The surface this binder covers is a patch of nonpolar side chains on several strands, bordered by charged and polar residues. It belongs to a peptidase M23 domain-containing protein from Alloscardovia macacae.

Target sequence: MLRVEGKDTCMSLMGWPLRGVNPAEDIVQPYDAPAQPWLSGHRGVDLRASPGTELIAPATGVISFAGTVGHKDVVVITHPQGWRSTFEPATTTLRRGQRVRRGEVFATRSAGESDHCTDVCVQWGVKVPSPSGSGRHPTYLNPQKLTKLKRIVVKRASL

The starting design, a 66-residue helical minibinder: QRMTDEEFLAYARRALPAFRERMRRRGGVSRREADDALLDFILEIGDVADRNPISHEAIDRFLAEI

Backbone model:
Amino acid sequence: MLRVEGKDTCMSLMGWPLRGVNPAEDIVQPYDAPAQPWLSGHRGVDLRASPGTELIAPATGVISFAGTVGHKDVVVITHPQGWRSTFEPATTTLRRGQRVRRGEVFATRSAGESDHCTDVCVQWGVKVPSPSGSGRHPTYLNPQKLTKLKRIVVKRASL
Amino acid sequence: QRMTDEEFLAYARRALPAFRERMRRRGGVSRREADDALLDFILEIGDVADRNPISHEAIDRFLAEI
């Protein structure tokens, strides 16, 4: 959190990947961390979104994957700190390696099916990858918590 | 260390069956878990490509094999 002298500024780590999200109405299924990596749970948040709905980047990053995995259309943004945002079902015309800025349209909710969506929705997941070659599973984060505004604190010299 | 397109493809083609064998040995993995693990594997291969002068063509050729 950064503070400008004489005035607090609030920022979130990420924005919602849809315009105008009302969490009470637009979260179809909330994040629900599994007790163990192999157990059931919900490793992202499902947001109400019809096919064709534009997705906006929750934070600056690069497109690191866009394609089909299993039967799902998937788009992934890798952020500078190494965190990854995943989106399904989603497609994009952007290329792997292309940079996107926070708030920029980067993809659309595709017509494809979601594995667990009983409504028309898109799943947004955020994960922190394990060290390369470790064989460990990634750590999943609750995306809703990343959208919370936090007080910005600018540390001045001699505090 | 700089990897060429040919070296990258050789590495990735060896890594894929090793990944599949690890998933087989885990057993009891749901389809959803397997798909998530496959995505993670693909992203790891992509990280190797990004650290080297690997062409888009080589990356696309490997991804088409998955």

The binder's second helix lies across the patch. All structures and binding effects here are computed, not measured, and may be mistaken. Each candidate is made from and compared with the reference, the best design so far, and its replacements carry forward only if it becomes the new reference.

What does Asp35Glu/Ile42Arg do in the second helix?

It brings a large predicted loss. In the reference, Asp35 sits near the target's like-charged Asp115 and Ile42 rests on its Phe65; the candidate cannot be placed reliably. Putting a charge on the nonpolar patch may be costly, but the two effects cannot be separated.

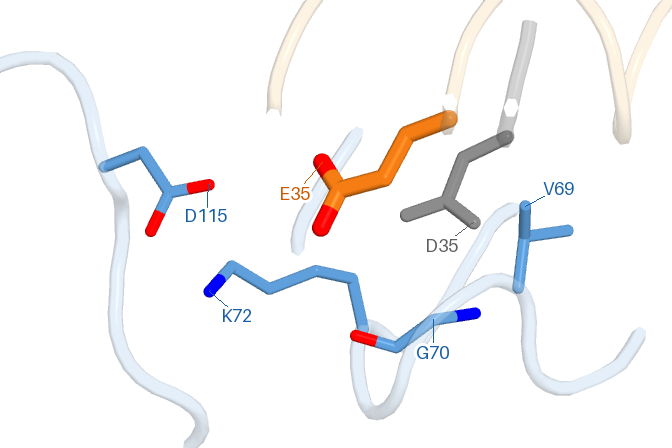
Asp35Glu, with the old side chain gray, the new one orange, and target Val69, Gly70, Lys72 and Asp115 blue. Dashes in these pictures mark polar contacts in a single prediction; the description keeps to bonds found in a majority of the models.

How does His56Asp fare in the third helix?

The candidate underperforms in silico. Histidine grazes target Arg96, whereas aspartate finds no lasting partner despite its complementary charge. Binder Leu39 and Arg51 gain contacts, so the loss has no clear explanation.

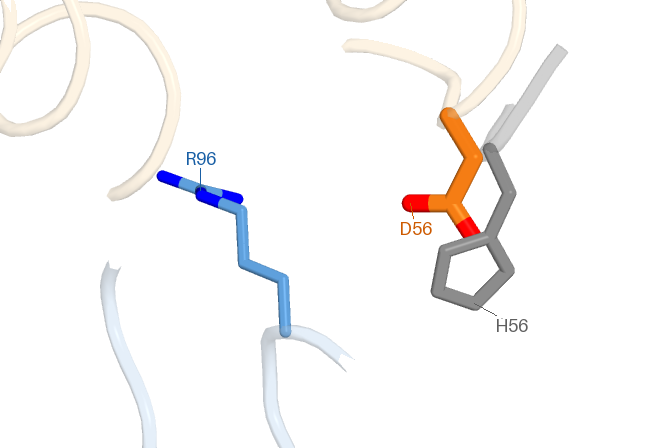
His56Asp beside target Arg96.

Does reversing a second-helix charge with Arg51Glu matter?

Predicted binding is essentially unchanged. A faint contact with target Ser132 disappears, and binder Asp60 gains a salt bridge to target Arg95. Position 51 seems to contribute little here.

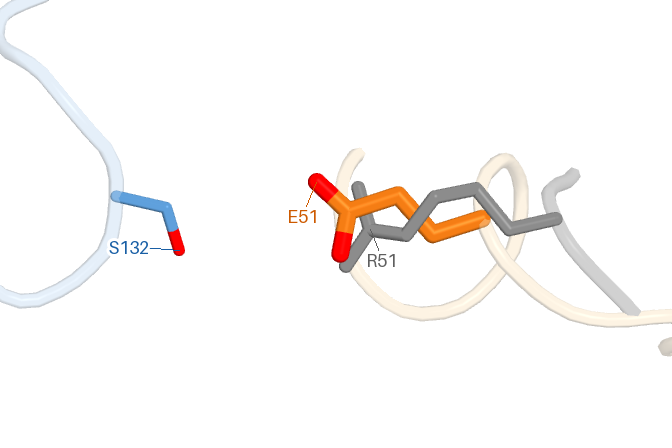
Arg51Glu with target Ser132.

What comes of Leu63Phe in the third helix?

A predicted gain makes this the new reference. Leucine has no stable contact, but phenylalanine lies against target Phe65 and Arg96, probably because its larger ring reaches far enough to extend the nonpolar interface. Binder Arg32 also gains a salt bridge to target Glu88.

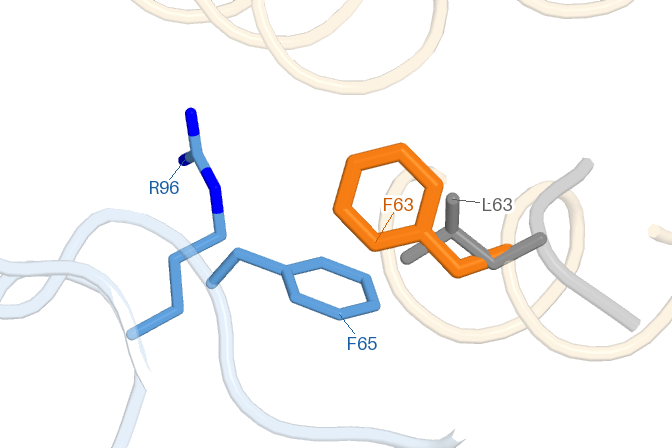
Leu63Phe with target Phe65 and Arg96.

What if Leu39Ala shortens a side chain in the second helix?

This is predicted to impair binding severely. Leu39 nestles among target Phe65, Val69, Val74 and Val76, and with alanine no dependable binding mode emerges. A methyl group is presumably too small to fill that space.

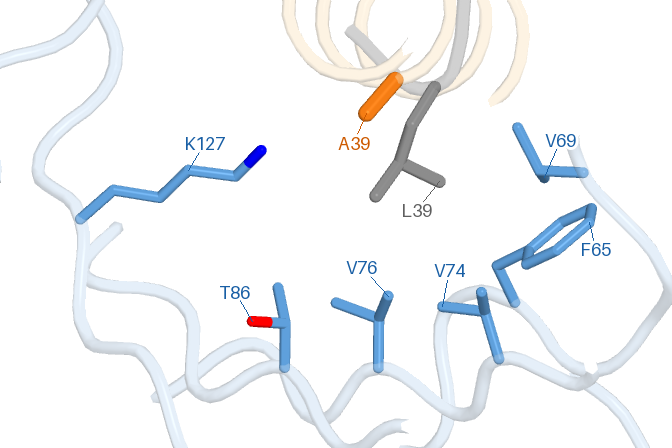
Leu39Ala laid onto the reference pose, with target Phe65, Val69, Val74 and Val76.

How does the second-helix pair Arg32Asn/Leu39Tyr perform?

It underperforms badly in silico, and its placement is uncertain. In the reference, Arg32 forms salt bridges with target Glu88 and Asp115 and hydrogen bonds with His116 and Gln123. Asparagine removes that charge while tyrosine brings bulk and a hydroxyl to leucine's nonpolar site; either could be responsible.

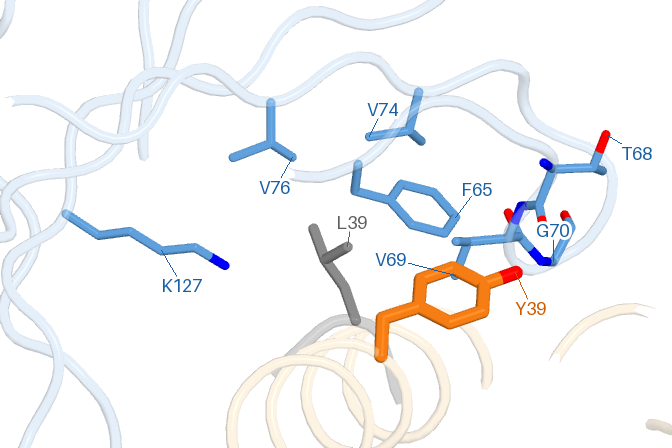
Leu39Tyr overlaid on the reference pose, near target Phe65, Val69, Val74 and Val76.

What does Leu43Asp change, one turn further along?

The result is a predicted loss. Leucine touches target Ser64, Val76 and Arg84; aspartate instead forms salt bridges with Arg84 and Lys127. These apparently fail to repay the lost nonpolar packing, and binder Arg32 loses its salt bridges too.

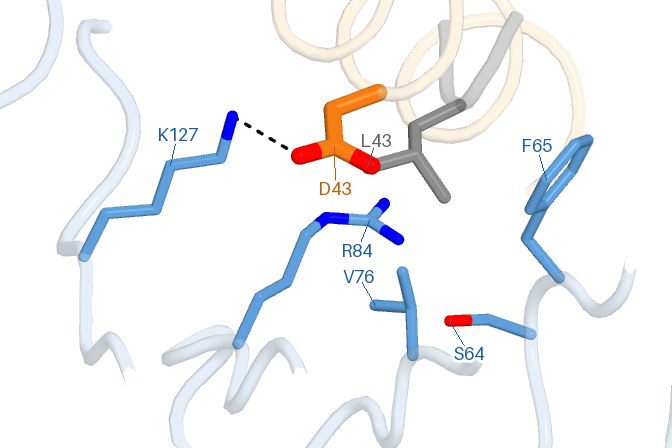
Leu43Asp among target Ser64, Val76, Arg84 and Lys127.

Does Arg31Thr, also in the second helix, make a difference?

The candidate ties with the reference in silico. Arginine only brushes target His71 and threonine makes no persistent contact, so little seems to be given up.

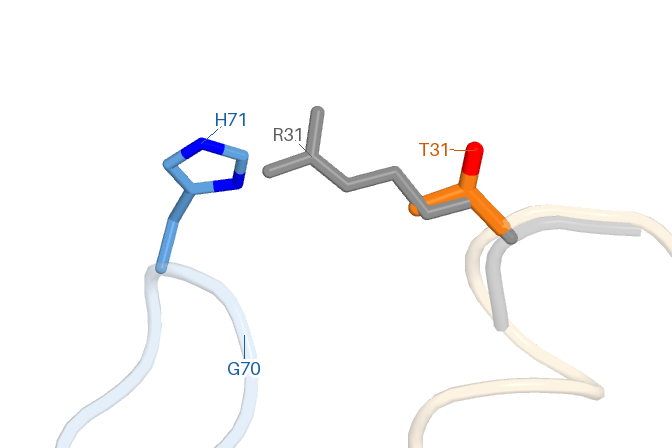
Arg31Thr near target Gly70 and His71.

What happens with Ile59Trp in the third helix?

A large predicted loss follows. Both side chains lean on target Arg96, but binder Leu43 loses touch with target Ser64. The bulky ring may disturb the fit, though the contacts hardly explain so large an effect.

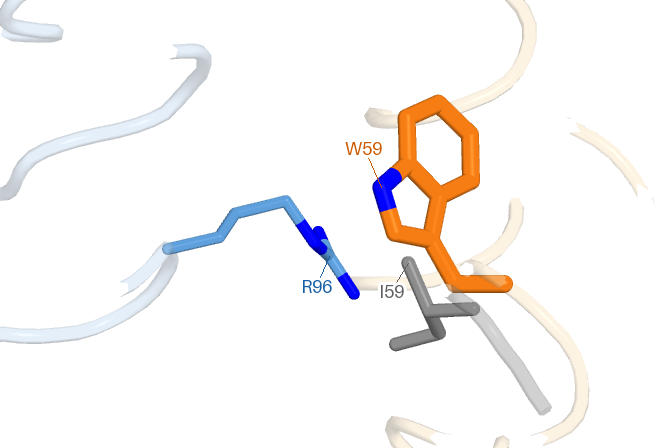
Ile59Trp beside target Arg96.

And Arg26Gln, in the first helix?

It is predicted to leave binding about the same. Glutamine drops a marginal contact with target His137, consistent with a peripheral position.

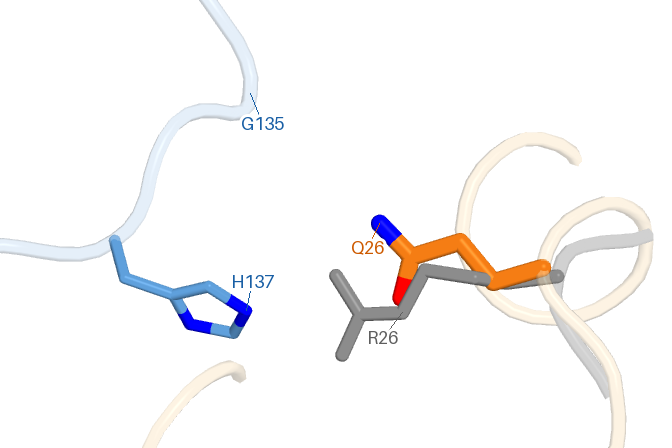
Arg26Gln with target Gly135 and His137.

How does Leu39Met compare with the reference?

It underperforms by a wide margin in silico. Methionine keeps target Val74 and reaches Thr86 but leaves Phe65, Val69 and Val76. The binder shifts, with Arg31 replacing Arg32 as the partner of target Asp115. Being nonpolar seems insufficient without leucine's branched shape.

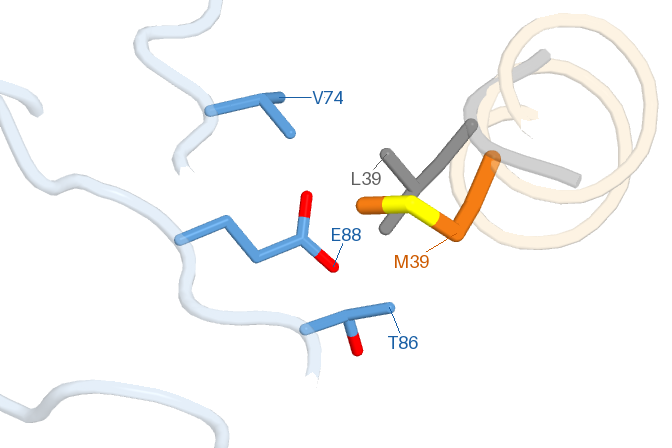
Leu39Met with target Val74, Thr86 and Glu88, the old binder laid onto the new pose.

What about Leu39Phe?

The predicted loss is large. Leucine's packing against target Phe65 and the valines gives way to an unresolved binding mode, suggesting that a rigid ring fits poorly even without a hydroxyl.

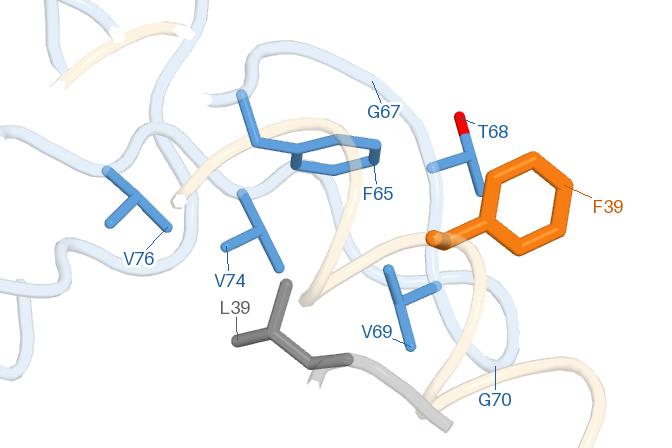
Leu39Phe superimposed on the reference pose, with target Phe65, Val69, Val74 and Val76.

What is the effect of Glu33Pro in the second helix?

It is predicted to impair binding. Either residue rests against target Trp38, but the binder moves. Proline lacks the backbone hydrogen used in helical bonding and may distort this stretch.

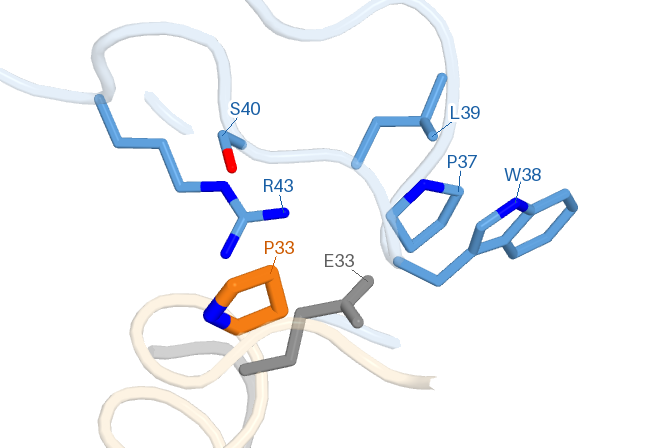
Glu33Pro near target Pro37, Trp38 and Arg43.

Where does Asp50Asn, later in that helix, lead?

It leads to a large predicted loss. Aspartate's salt bridge to target Arg96 vanishes with nothing in its place, and binder Arg32 also loses its bridges. Since asparagine is similar in size, charge is probably what counts.

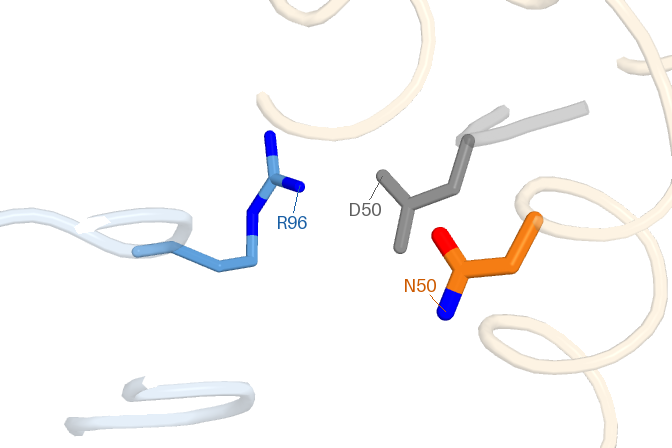
Asp50Asn beside target Arg96.

How does Leu39Trp turn out?

It is predicted to impair binding greatly. No convincing complex forms, and tryptophan is likely too big for leucine's place among target Phe65 and the valines.

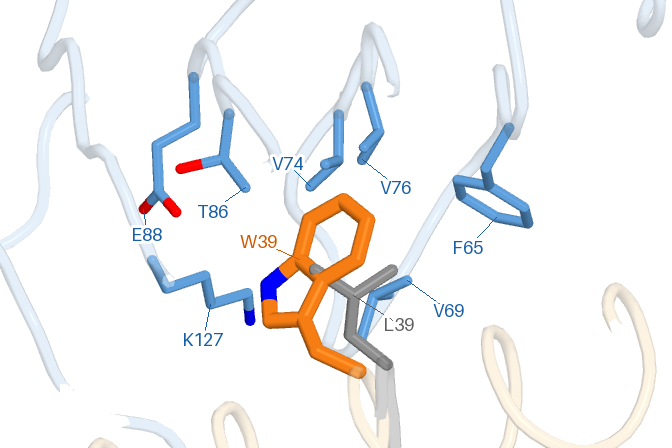
Leu39Trp laid onto the reference pose, amid target Phe65, Val69, Val74 and Val76.

What does swapping isomers with Leu43Ile do?

This candidate underperforms in silico. Isoleucine retains target Val76 and Arg84 but loses Ser64, and binder Arg32 loses its salt bridges while Leu39 and Asp40 gain contacts. Branching nearer the backbone may seat the helix less well.

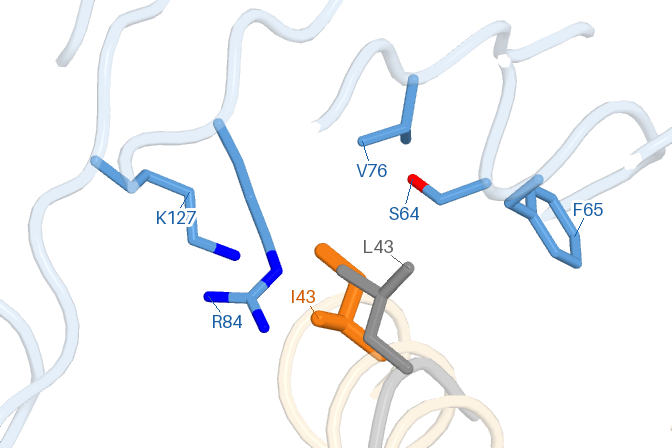
Leu43Ile with target Ser64, Val76 and Arg84.

How does His56Phe/Glu65Leu fare in the third helix?

It outperforms in silico and becomes the reference. Where His56 has no firm contact, Phe56 lies against target Gly97 and hydrogen-bonds through its backbone to Arg96. Binder position 65 stays off the target before and after. The pose shifts, so that binder Asp35 engages target Gly70 and His71 while Arg32 gives up its salt bridges. Neither replacement is tested alone, so the gain belongs to the pair.

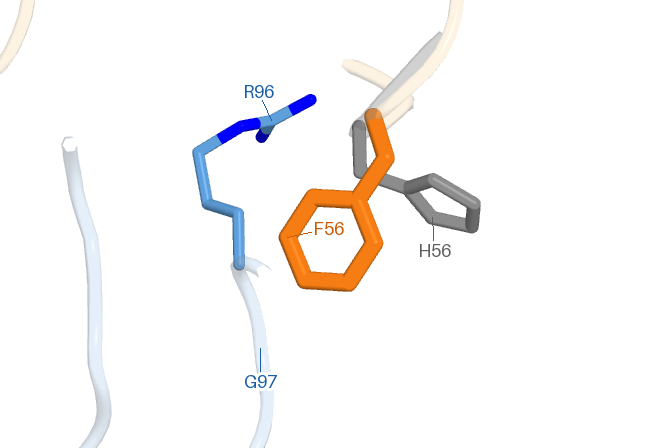
His56Phe with target Arg96 and Gly97, the old binder overlaid on the new pose.

What follows from Gly46Leu in the second helix?

It is predicted to improve binding and is kept in the reference. The backbone hydrogen bond to target Arg84 persists, and leucine adds packing against that arginine, while binder Ile59 settles onto target Arg96. The added contact may help, as may leucine's greater preference for helices.

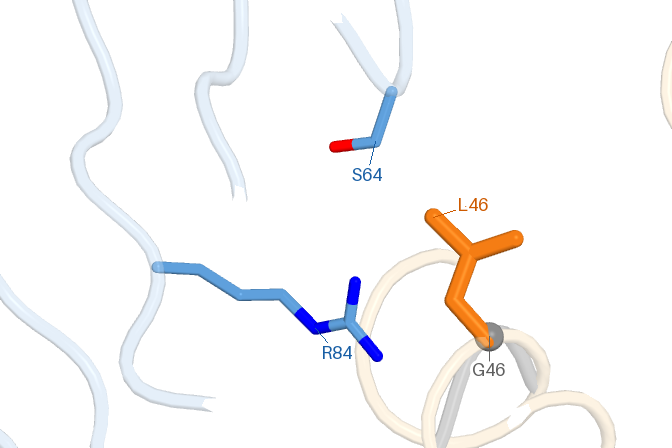
Gly46Leu with target Ser64 and Arg84.

What does Ile59Tyr do in the third helix?

It gives a predicted loss. Tyrosine loses isoleucine's contact with target Arg96, binder Phe56 loses its hydrogen bond there, and binder Leu43 leaves target Arg84. As with tryptophan, a large ring seems to unsettle its neighbors.

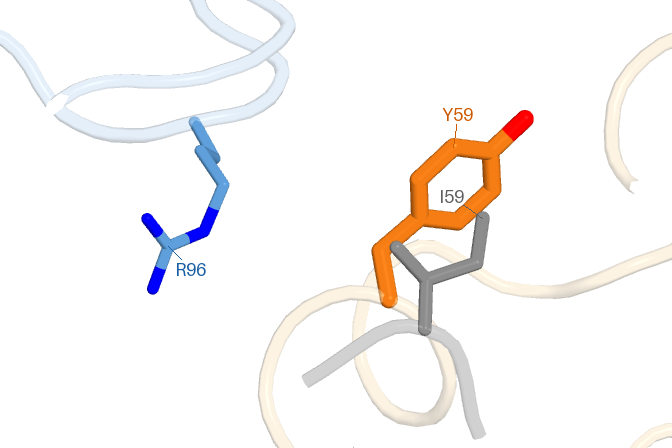
Ile59Tyr beside target Arg96.

Which design is best overall?

The one carrying Gly46Leu/His56Phe/Leu63Phe/Glu65Leu, with a large predicted gain over the start and a confidently modelled interface: QRMTDEEFLAYARRALPAFRERMRRRGGVSRREADDALLDFILEILDVADRNPISFEAIDRFFALI

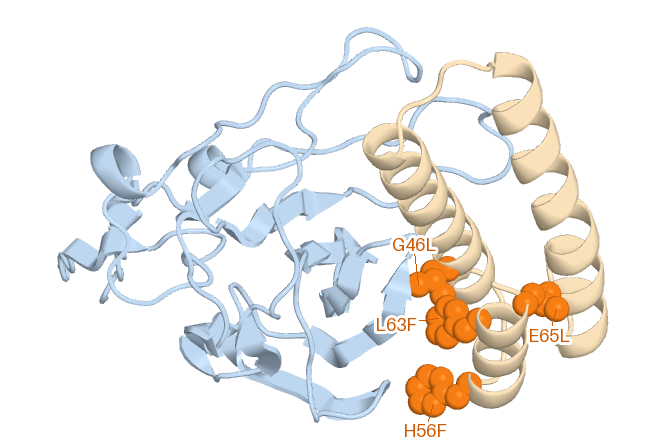
The final complex, with the target pale blue, the binder pale orange and side chains that differ from the start as orange spheres.

What does this target want from a binder?

The predictions favor a second helix that lays Leu38, Leu39, Ile42 and Leu43 over target Phe65, Val69, Val74 and Val76. Leucine beats every alternative tried at binder positions 39 and 43, by far at 39. Around this core they favor further nonpolar packing: Leu46 on target Arg84, and Phe63 on target Phe65 and Arg96. Ile59 and Phe56 also flank that Arg96, though Phe56 is supported only together with Leu65.

They also favor acidic side chains facing the target's basic border. Asp50 pairs with target Arg96 at first and Arg84 in the final model, where binder Asp40, Glu44, Asp47 and Asp60, none of them varied, also form salt bridges. Binder positions 26, 31 and 51 tolerate the replacements tried. The predictions argue against reshaping Leu39, putting aspartate at 43 or 56, neutralizing Asp50, or placing proline at 33 or a large aromatic ring at 59.